# Reshaping a nanobody against a DUF4387 protein

The target was a DUF4387 domain-containing protein from Actinomycetota, and the sequence used may be just one domain of it. The binding site combined a helical surface with nearby loops and the start of the chain. The binder was a nanobody of 113 residues.

Target sequence: METLRDLAKTLRSKNCDPFNTTFDVFFDDPHTYRRVKESGAINAADIAAMYGIQPDQVLGIYFLDGAMAFKVTIVKDIPSSDPDCKDVFGAHQHLQLSNVPIPERSCQ

Starting nanobody: DVQLVESGGGLVQPGGSLRLSCAASESSYLSGMMAWYRQGPGEQRELVAVIFVNGASDYADSVKGRFTISRDNAKNMVYLLMSNLRPEDTAVYYCNRFQSGPWGQGTQVTVSS

All structures and binding effects here were computed, and none was measured. Residues are numbered sequentially along each chain, without an antibody numbering scheme.

At the start, the nanobody's M33 in CDR1 and V53 in CDR2 made backbone hydrogen bonds to target D46. Its F52 lay against target A41, D46, V100, P101 and P103, while F98 in CDR3 covered target M50, N99, V100 and P101. Each step changed the current lead, meaning the best design so far, and was compared with it.

## 1. Changes in CDR2 and CDR3

G55->A + D58->Y + F98->Y was predicted to be very damaging. Binder G55 had made no steady contact, D58 had rested on target M1 and P101, and F98 had covered a largely nonpolar patch. The variant could not be placed reliably on the target, so no single change could be blamed. The starting design remained the current lead.

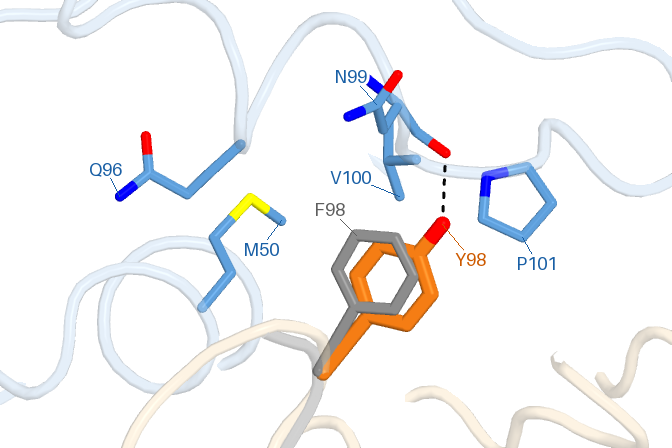
F98->Y near target M50, N99, V100 and P101, with the old side chain in gray, the new one in orange and target residues in blue. These views use one predicted model apiece and draw its polar contacts as dashes; the text goes by what most predictions agree on, which may be fewer bonds.

## 2. Positions 33 and 58

With M33->L + D58->A, the nanobody was predicted to bind more tightly. Leucine kept the backbone hydrogen bond to target D46 and the packing on D46 and M50, while trading V100 for A49. Alanine touched target P101 but not M1, whose backbone now formed a hydrogen bond with binder D61.

Removing a charge from beside nonpolar residues may have helped, though the changes were not tested separately. Both were carried forward.

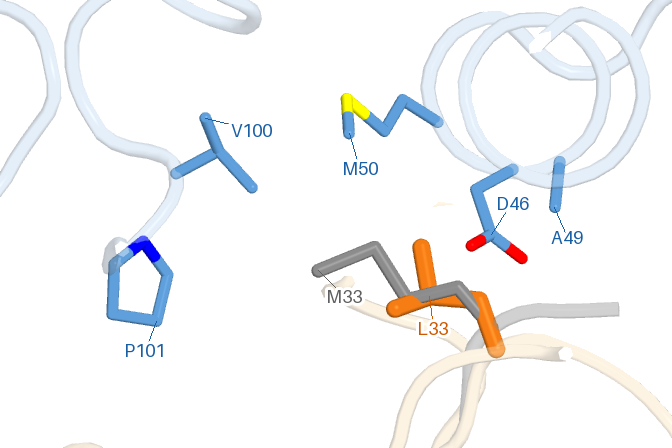
M33->L beside target D46, A49, M50 and V100.

## 3. Methionine at position 52

The predicted effect of F52->M in CDR2 was strongly negative. Methionine still reached target A41, D46 and P101, but lost V100 and P103. Binder L33 also came away from target A49 and M50. Flat aromatic rings pack well against prolines, and a slender, flexible chain probably could not cover the same surface.

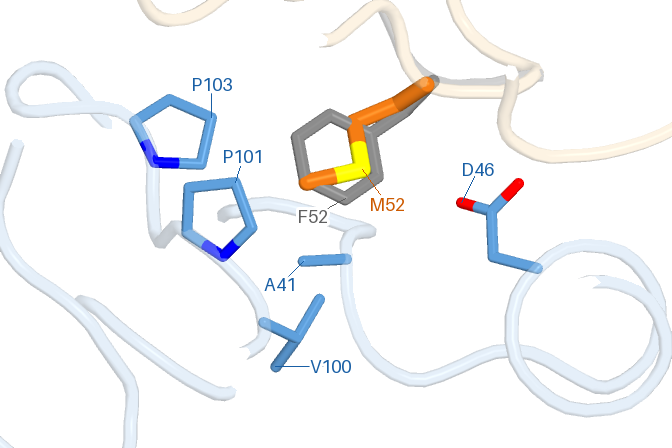
F52->M among target A41, D46, V100, P101 and P103.

## 4. Leucine at position 52

F52->L was predicted to bind far more weakly. Leucine held target A41, D46 and P103 but gave up V100 and P101, and binder A58 shifted from target P101 to M1. Together with the methionine result, this suggested that hydrophobicity was not enough here and that the ring's shape mattered. F52 stayed.

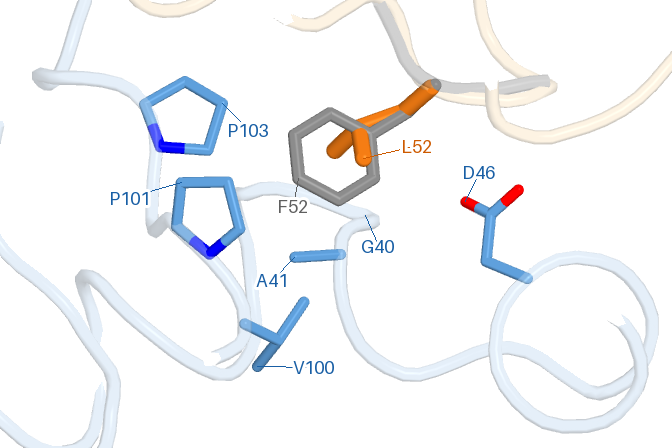
F52->L with target A41, D46, V100, P101 and P103.

## 5. Position 57

S57->W in CDR2 was predicted to be tolerated, with binding about the same. Serine had only grazed target P103, whereas tryptophan packed against target R105. Aromatic rings often pair well with arginine, but this contact at the rim of the site brought no clear gain, and the change was not kept.

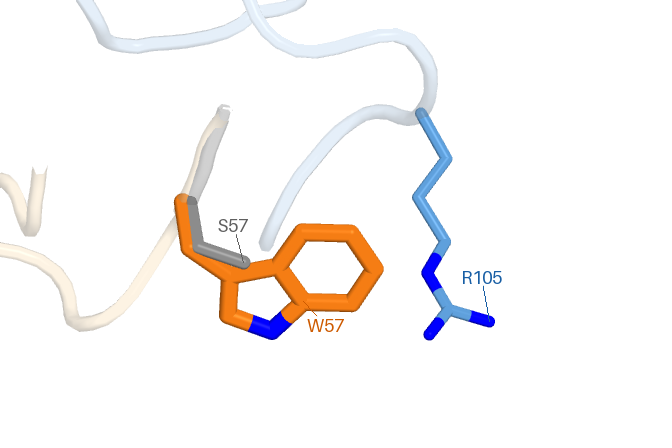
S57->W next to target R105.

## 6. Position 54

For N54->T in CDR2, the predicted effect was positive. Asparagine had hydrogen-bonded to the backbone of target S39. Threonine bonded to the backbone of G40 instead and packed on G40 and N43, while binder A56 also settled onto G40.

Glycine leaves its backbone accessible, which probably suited a short side chain offering both a hydroxyl and a methyl group. The gain came even though binder L33 lost target A49 and M50, and binder A58 lost P101. This design became the current lead.

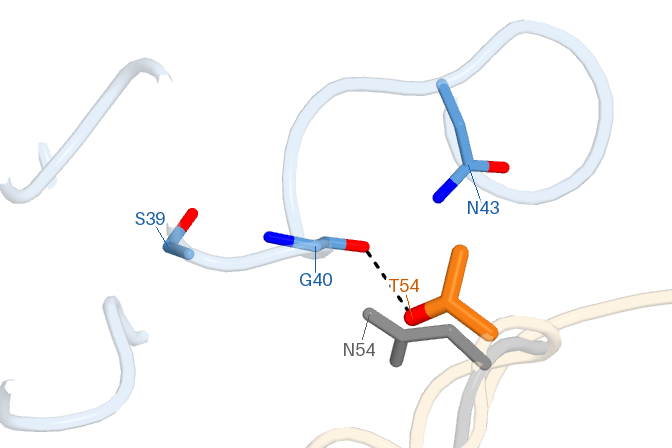
N54->T beside target S39, G40 and N43.

## 7. Serine at position 53

V53->S in CDR2 was predicted to be highly damaging. Serine kept the backbone hydrogen bond to target D46 and added hydrogen bonds to N43 and D46. However, valine's packing on target A45 and D46 disappeared, as did the bond from binder T54 to target G40.

New hydrogen bonds must pay for the water they displace, and these apparently did not make up for valine's close fit. V53 was retained.

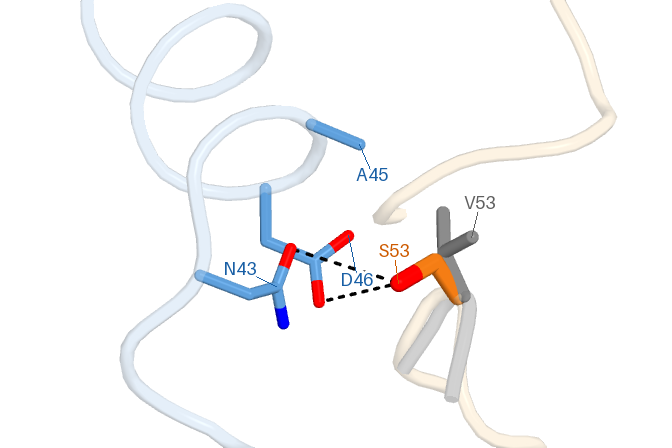
V53->S with target N43, A45 and D46.

## 8. Changes in each CDR

The combination L33->V + F52->Y + F98->L was predicted to bind much more weakly. It shortened the side chain lying on target D46 and altered both phenylalanines around target V100 and P101. No dependable model of the complex emerged, so contacts could not explain the loss, and the current lead stood.

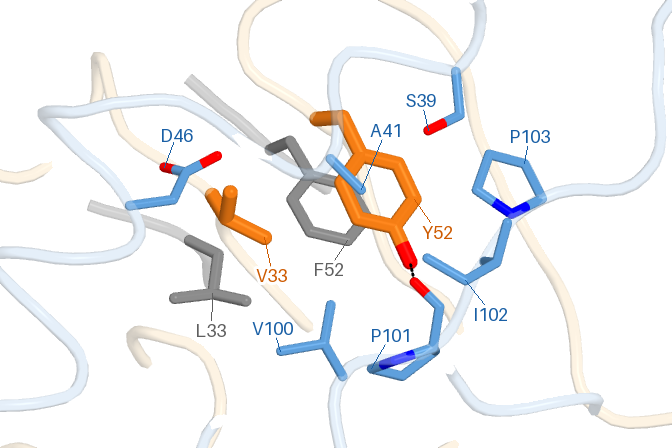
F52->Y and L33->V near target A41, D46, V100, P101 and P103.

## 9. Positions 52, 54 and 99

F52->N + T54->N + Q99->W had a strongly negative predicted effect. Binder Q99, in CDR3, had only brushed target Q96 and N99, while F52 and T54 had been well engaged. The variant's placement was too uncertain to interpret. Losing the ring and undoing the threonine were plausible causes given earlier steps, and none of the changes was kept.

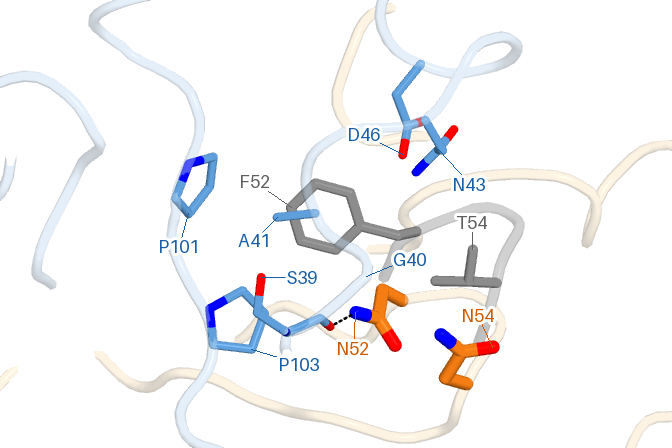
F52->N and T54->N near target G40, A41, D46, P101 and P103.

## 10. Positions 53 and 56

V53->S + A56->R, both in CDR2, was predicted to bind more weakly. Serine again swapped valine's packing for hydrogen bonds to target N43 and D46. Arginine left target G40, bonded to the backbones of S39 and E104, and packed on P103. Binder T54 lost G40, and F98 lost target M50.

The drop was smaller than with V53->S alone, so arginine may have offset some of the damage. The current lead was unchanged.

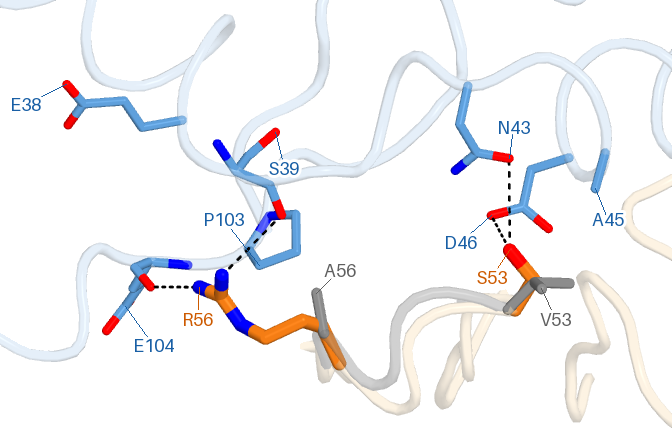
A56->R and V53->S with target S39, N43, D46, P103 and E104.

## 11. Changes in CDR1 and CDR2

S28->G + G32->V + S57->T was predicted to be advantageous. Binder G32 had merely skimmed the target helix, but valine packed on target A49, and the neighboring L33 regained target M50. Binder A56 lost its contact with target G40. Position 28 made no steady contact before or after, and T57 only grazed target P103, as serine had.

Added nonpolar packing against the helix was the most visible explanation, although valine was never tested alone. All three changes entered the current lead.

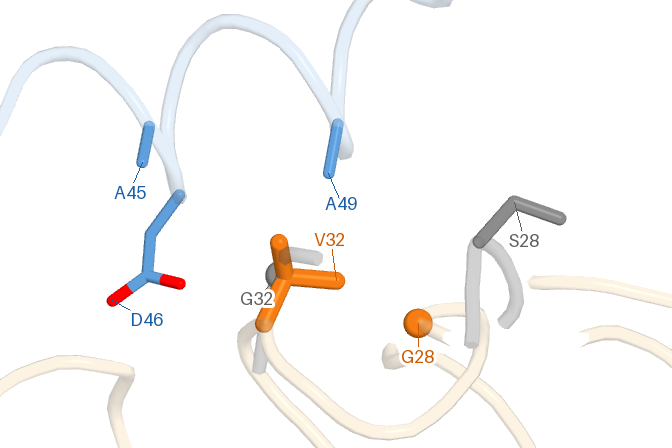
G32->V and S28->G, shown with target A45, D46 and A49.

## 12. Positions 33, 56 and 98

With L33->F + A56->H + F98->I, predicted binding was far weaker. F33 kept leucine's contacts and added target A49, while H56 packed on target S39, G40 and P103. Isoleucine, however, touched only target P101, leaving M50, N99 and V100 without the ring that had covered them. That loss may have outweighed the gains elsewhere, and the set was dropped.

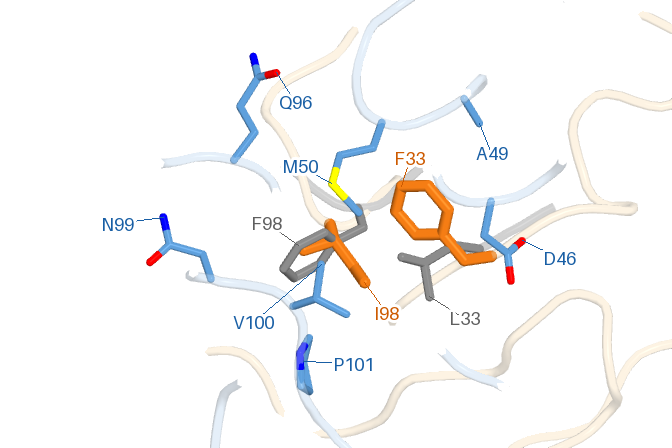
F98->I and L33->F with target D46, A49, M50, N99, V100 and P101.

## 13. Changes along CDR2

F52->Y + T54->I + Y59->S was predicted to be severely damaging. Tyrosine hydrogen-bonded to the backbone of target P101 but no longer packed on P101 or D46. Isoleucine still touched target G40 but had no hydroxyl to bond with it. Position 59 stayed at the fringe of target M1.

Either the added hydroxyl at 52 or the missing one at 54 could have contributed. The current lead was kept.

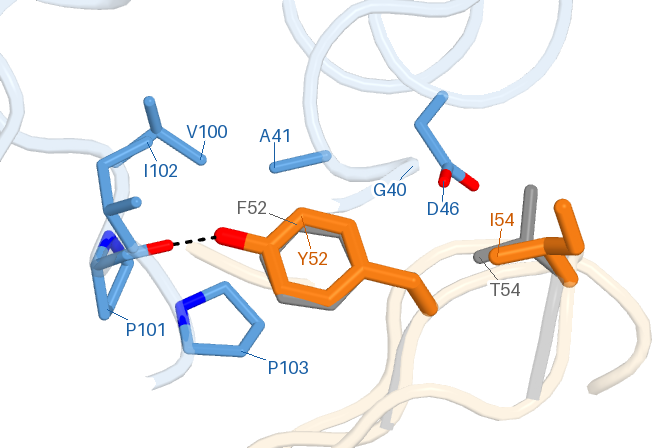
F52->Y and T54->I beside target G40, A41, D46, P101 and P103.

## 14. Leucine at position 53

The predicted effect of V53->L was large and negative. Despite being bigger, leucine made only glancing contact with target N43 and D46, losing valine's packing and backbone hydrogen bond. Binder F52 also lost target D46, and L33 lost M50.

Serine had been smaller and polar, and leucine was longer, so the position seemed to need valine's compact, branched shape. Valine stayed.

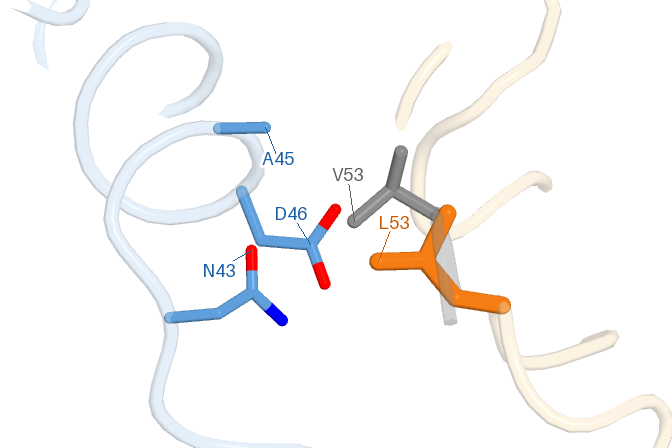
V53->L against target N43, A45 and D46.

## 15. Position 58

A58->R in CDR2 was predicted to bind much more weakly. Alanine had simply rested on target M1. Arginine added packing on target P101, I102 and P103, a hydrogen bond to the I102 backbone and a salt bridge with E104.

It also brought a positive charge close to target R35, while binder T54 lost its bond to target G40 and F98 lost M50. Repulsion and a shifted interface may have cost more than the new contacts returned, so alanine was retained.

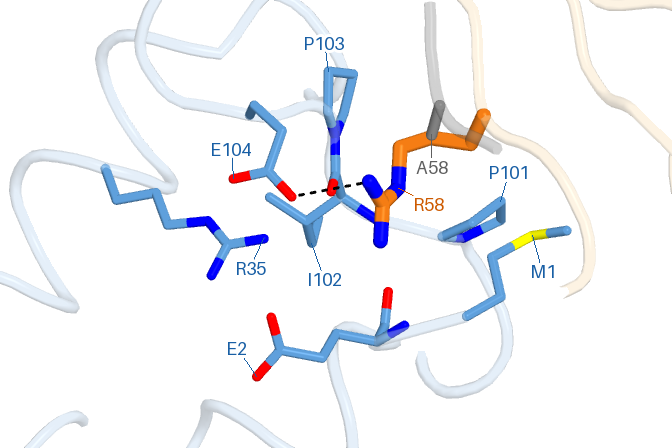
A58->R among target M1, R35, P101, I102, P103 and E104.

## 16. Positions 33, 54 and 58

L33->M + T54->N + A58->D restored the starting residues at these positions, and the predicted effect was negative. Methionine traded target M50 for P101, asparagine touched G40 without a hydrogen bond, and aspartate lay on M1 and P103. Binder Q99 gained contact with target Q96, but F52 lost D46 and the framework's K64 lost a salt bridge to target E104. The result agreed with steps 2 and 6, and the current lead held.

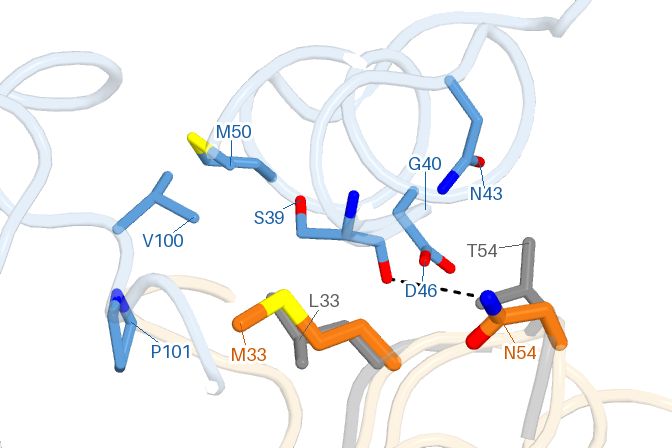
L33->M and T54->N with target G40, D46, M50 and P101.

## 17. Positions 52 and 98

F52->L + F98->D was predicted to be very damaging. Both rings around target V100 and P101 were gone, and the model found no trustworthy binding position. A charge probably suited that nonpolar patch poorly, but F52->L had already caused a large predicted loss alone, so aspartate's share was unknown. Neither change was adopted.

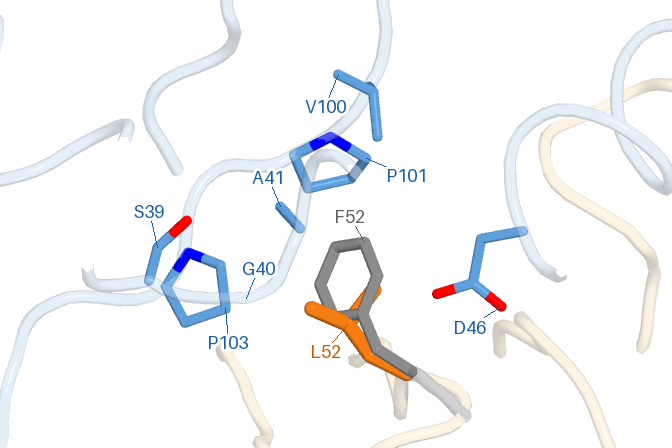
F52->L near target A41, D46, V100, P101 and P103.

## 18. Positions 32, 33 and 52

For V32->Y + L33->A + F52->W, the prediction was far weaker binding. The changes added bulk where the binder had met target A49, trimmed the side chain on D46 and M50, and enlarged the ring beside the prolines. The resulting complex was too uncertain to show which mattered, and the set was discarded.

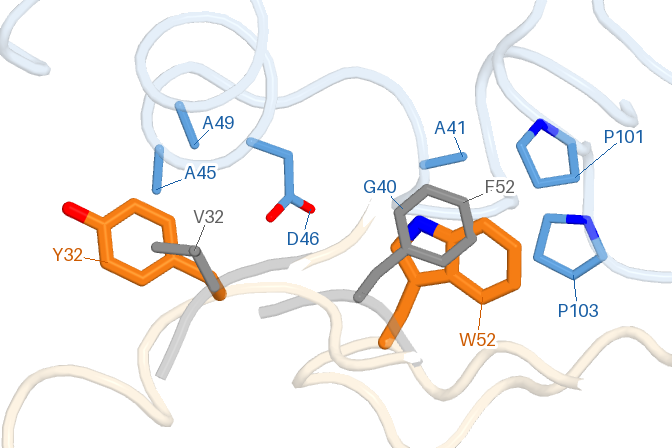
F52->W and V32->Y near target A41, D46, A49, P101 and P103.

## 19. Positions 59 and 98

Y59->S + F98->W was predicted to bind more weakly. Tryptophan covered target M50, N99, V100 and P101 just as phenylalanine had, and position 59 remained marginal to target M1. The contacts did not explain the decline, which could have come from either change. Neither was kept.

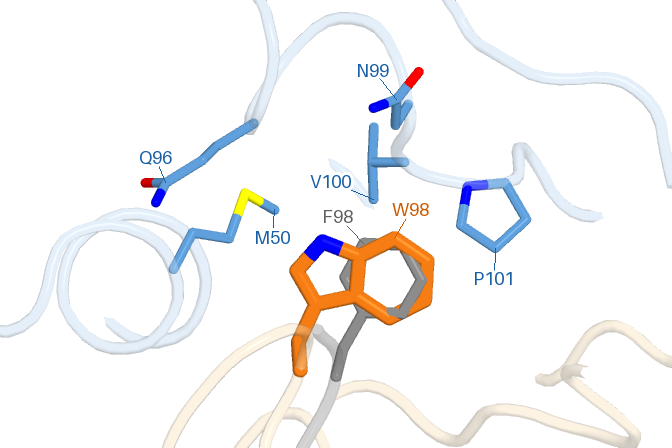
F98->W over target M50, N99, V100 and P101.

## What this target wants from a binder

The best design was the one from step 11, carrying S28->G + G32->V + M33->L + N54->T + S57->T + D58->A. It was predicted to bind far more tightly than the starting nanobody, and its interface was modelled with confidence.

Final nanobody: DVQLVESGGGLVQPGGSLRLSCAASESGYLSVLMAWYRQGPGEQRELVAVIFVTGATAYADSVKGRFTISRDNAKNMVYLLMSNLRPEDTAVYYCNRFQSGPWGQGTQVTVSS

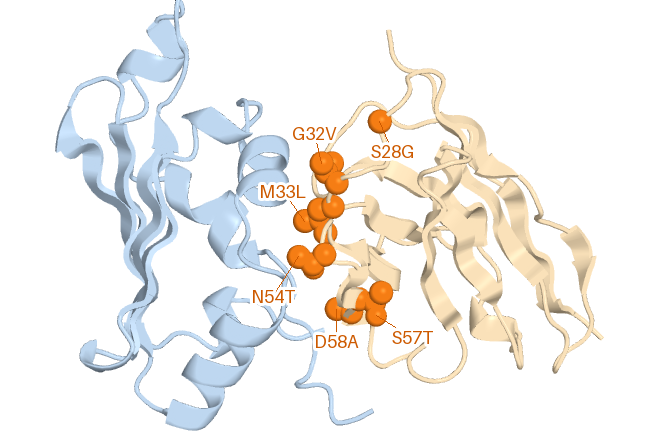
The whole final complex, with the target in pale blue, the binder in pale orange and side chains that differ from the start as orange spheres.

The predictions favored phenylalanine at binder positions 52 and 98, on the nonpolar surface around target V100 and P101. The evidence was firmest at 52, where methionine and leucine each caused a large predicted loss alone. Every replacement at 98 also fared worse, but always alongside other changes.

Along the target helix, the models favored valine at binder position 53 and leucine at 33, both making backbone hydrogen bonds to target D46, with valine at 32 against target A49. Of these, only V53 was tested in isolation. At binder position 54 they favored threonine, whose short polar side chain reached the backbone of target G40. Alanine served at 58, while position 57 had room for variation.

The predictions argued against removing either ring, making position 53 longer or polar, and placing arginine at 58 near target R35. Extra hydrogen bonds and salt bridges were no guarantee of better predicted binding when the close fit around target G40, D46 and the prolines was disturbed.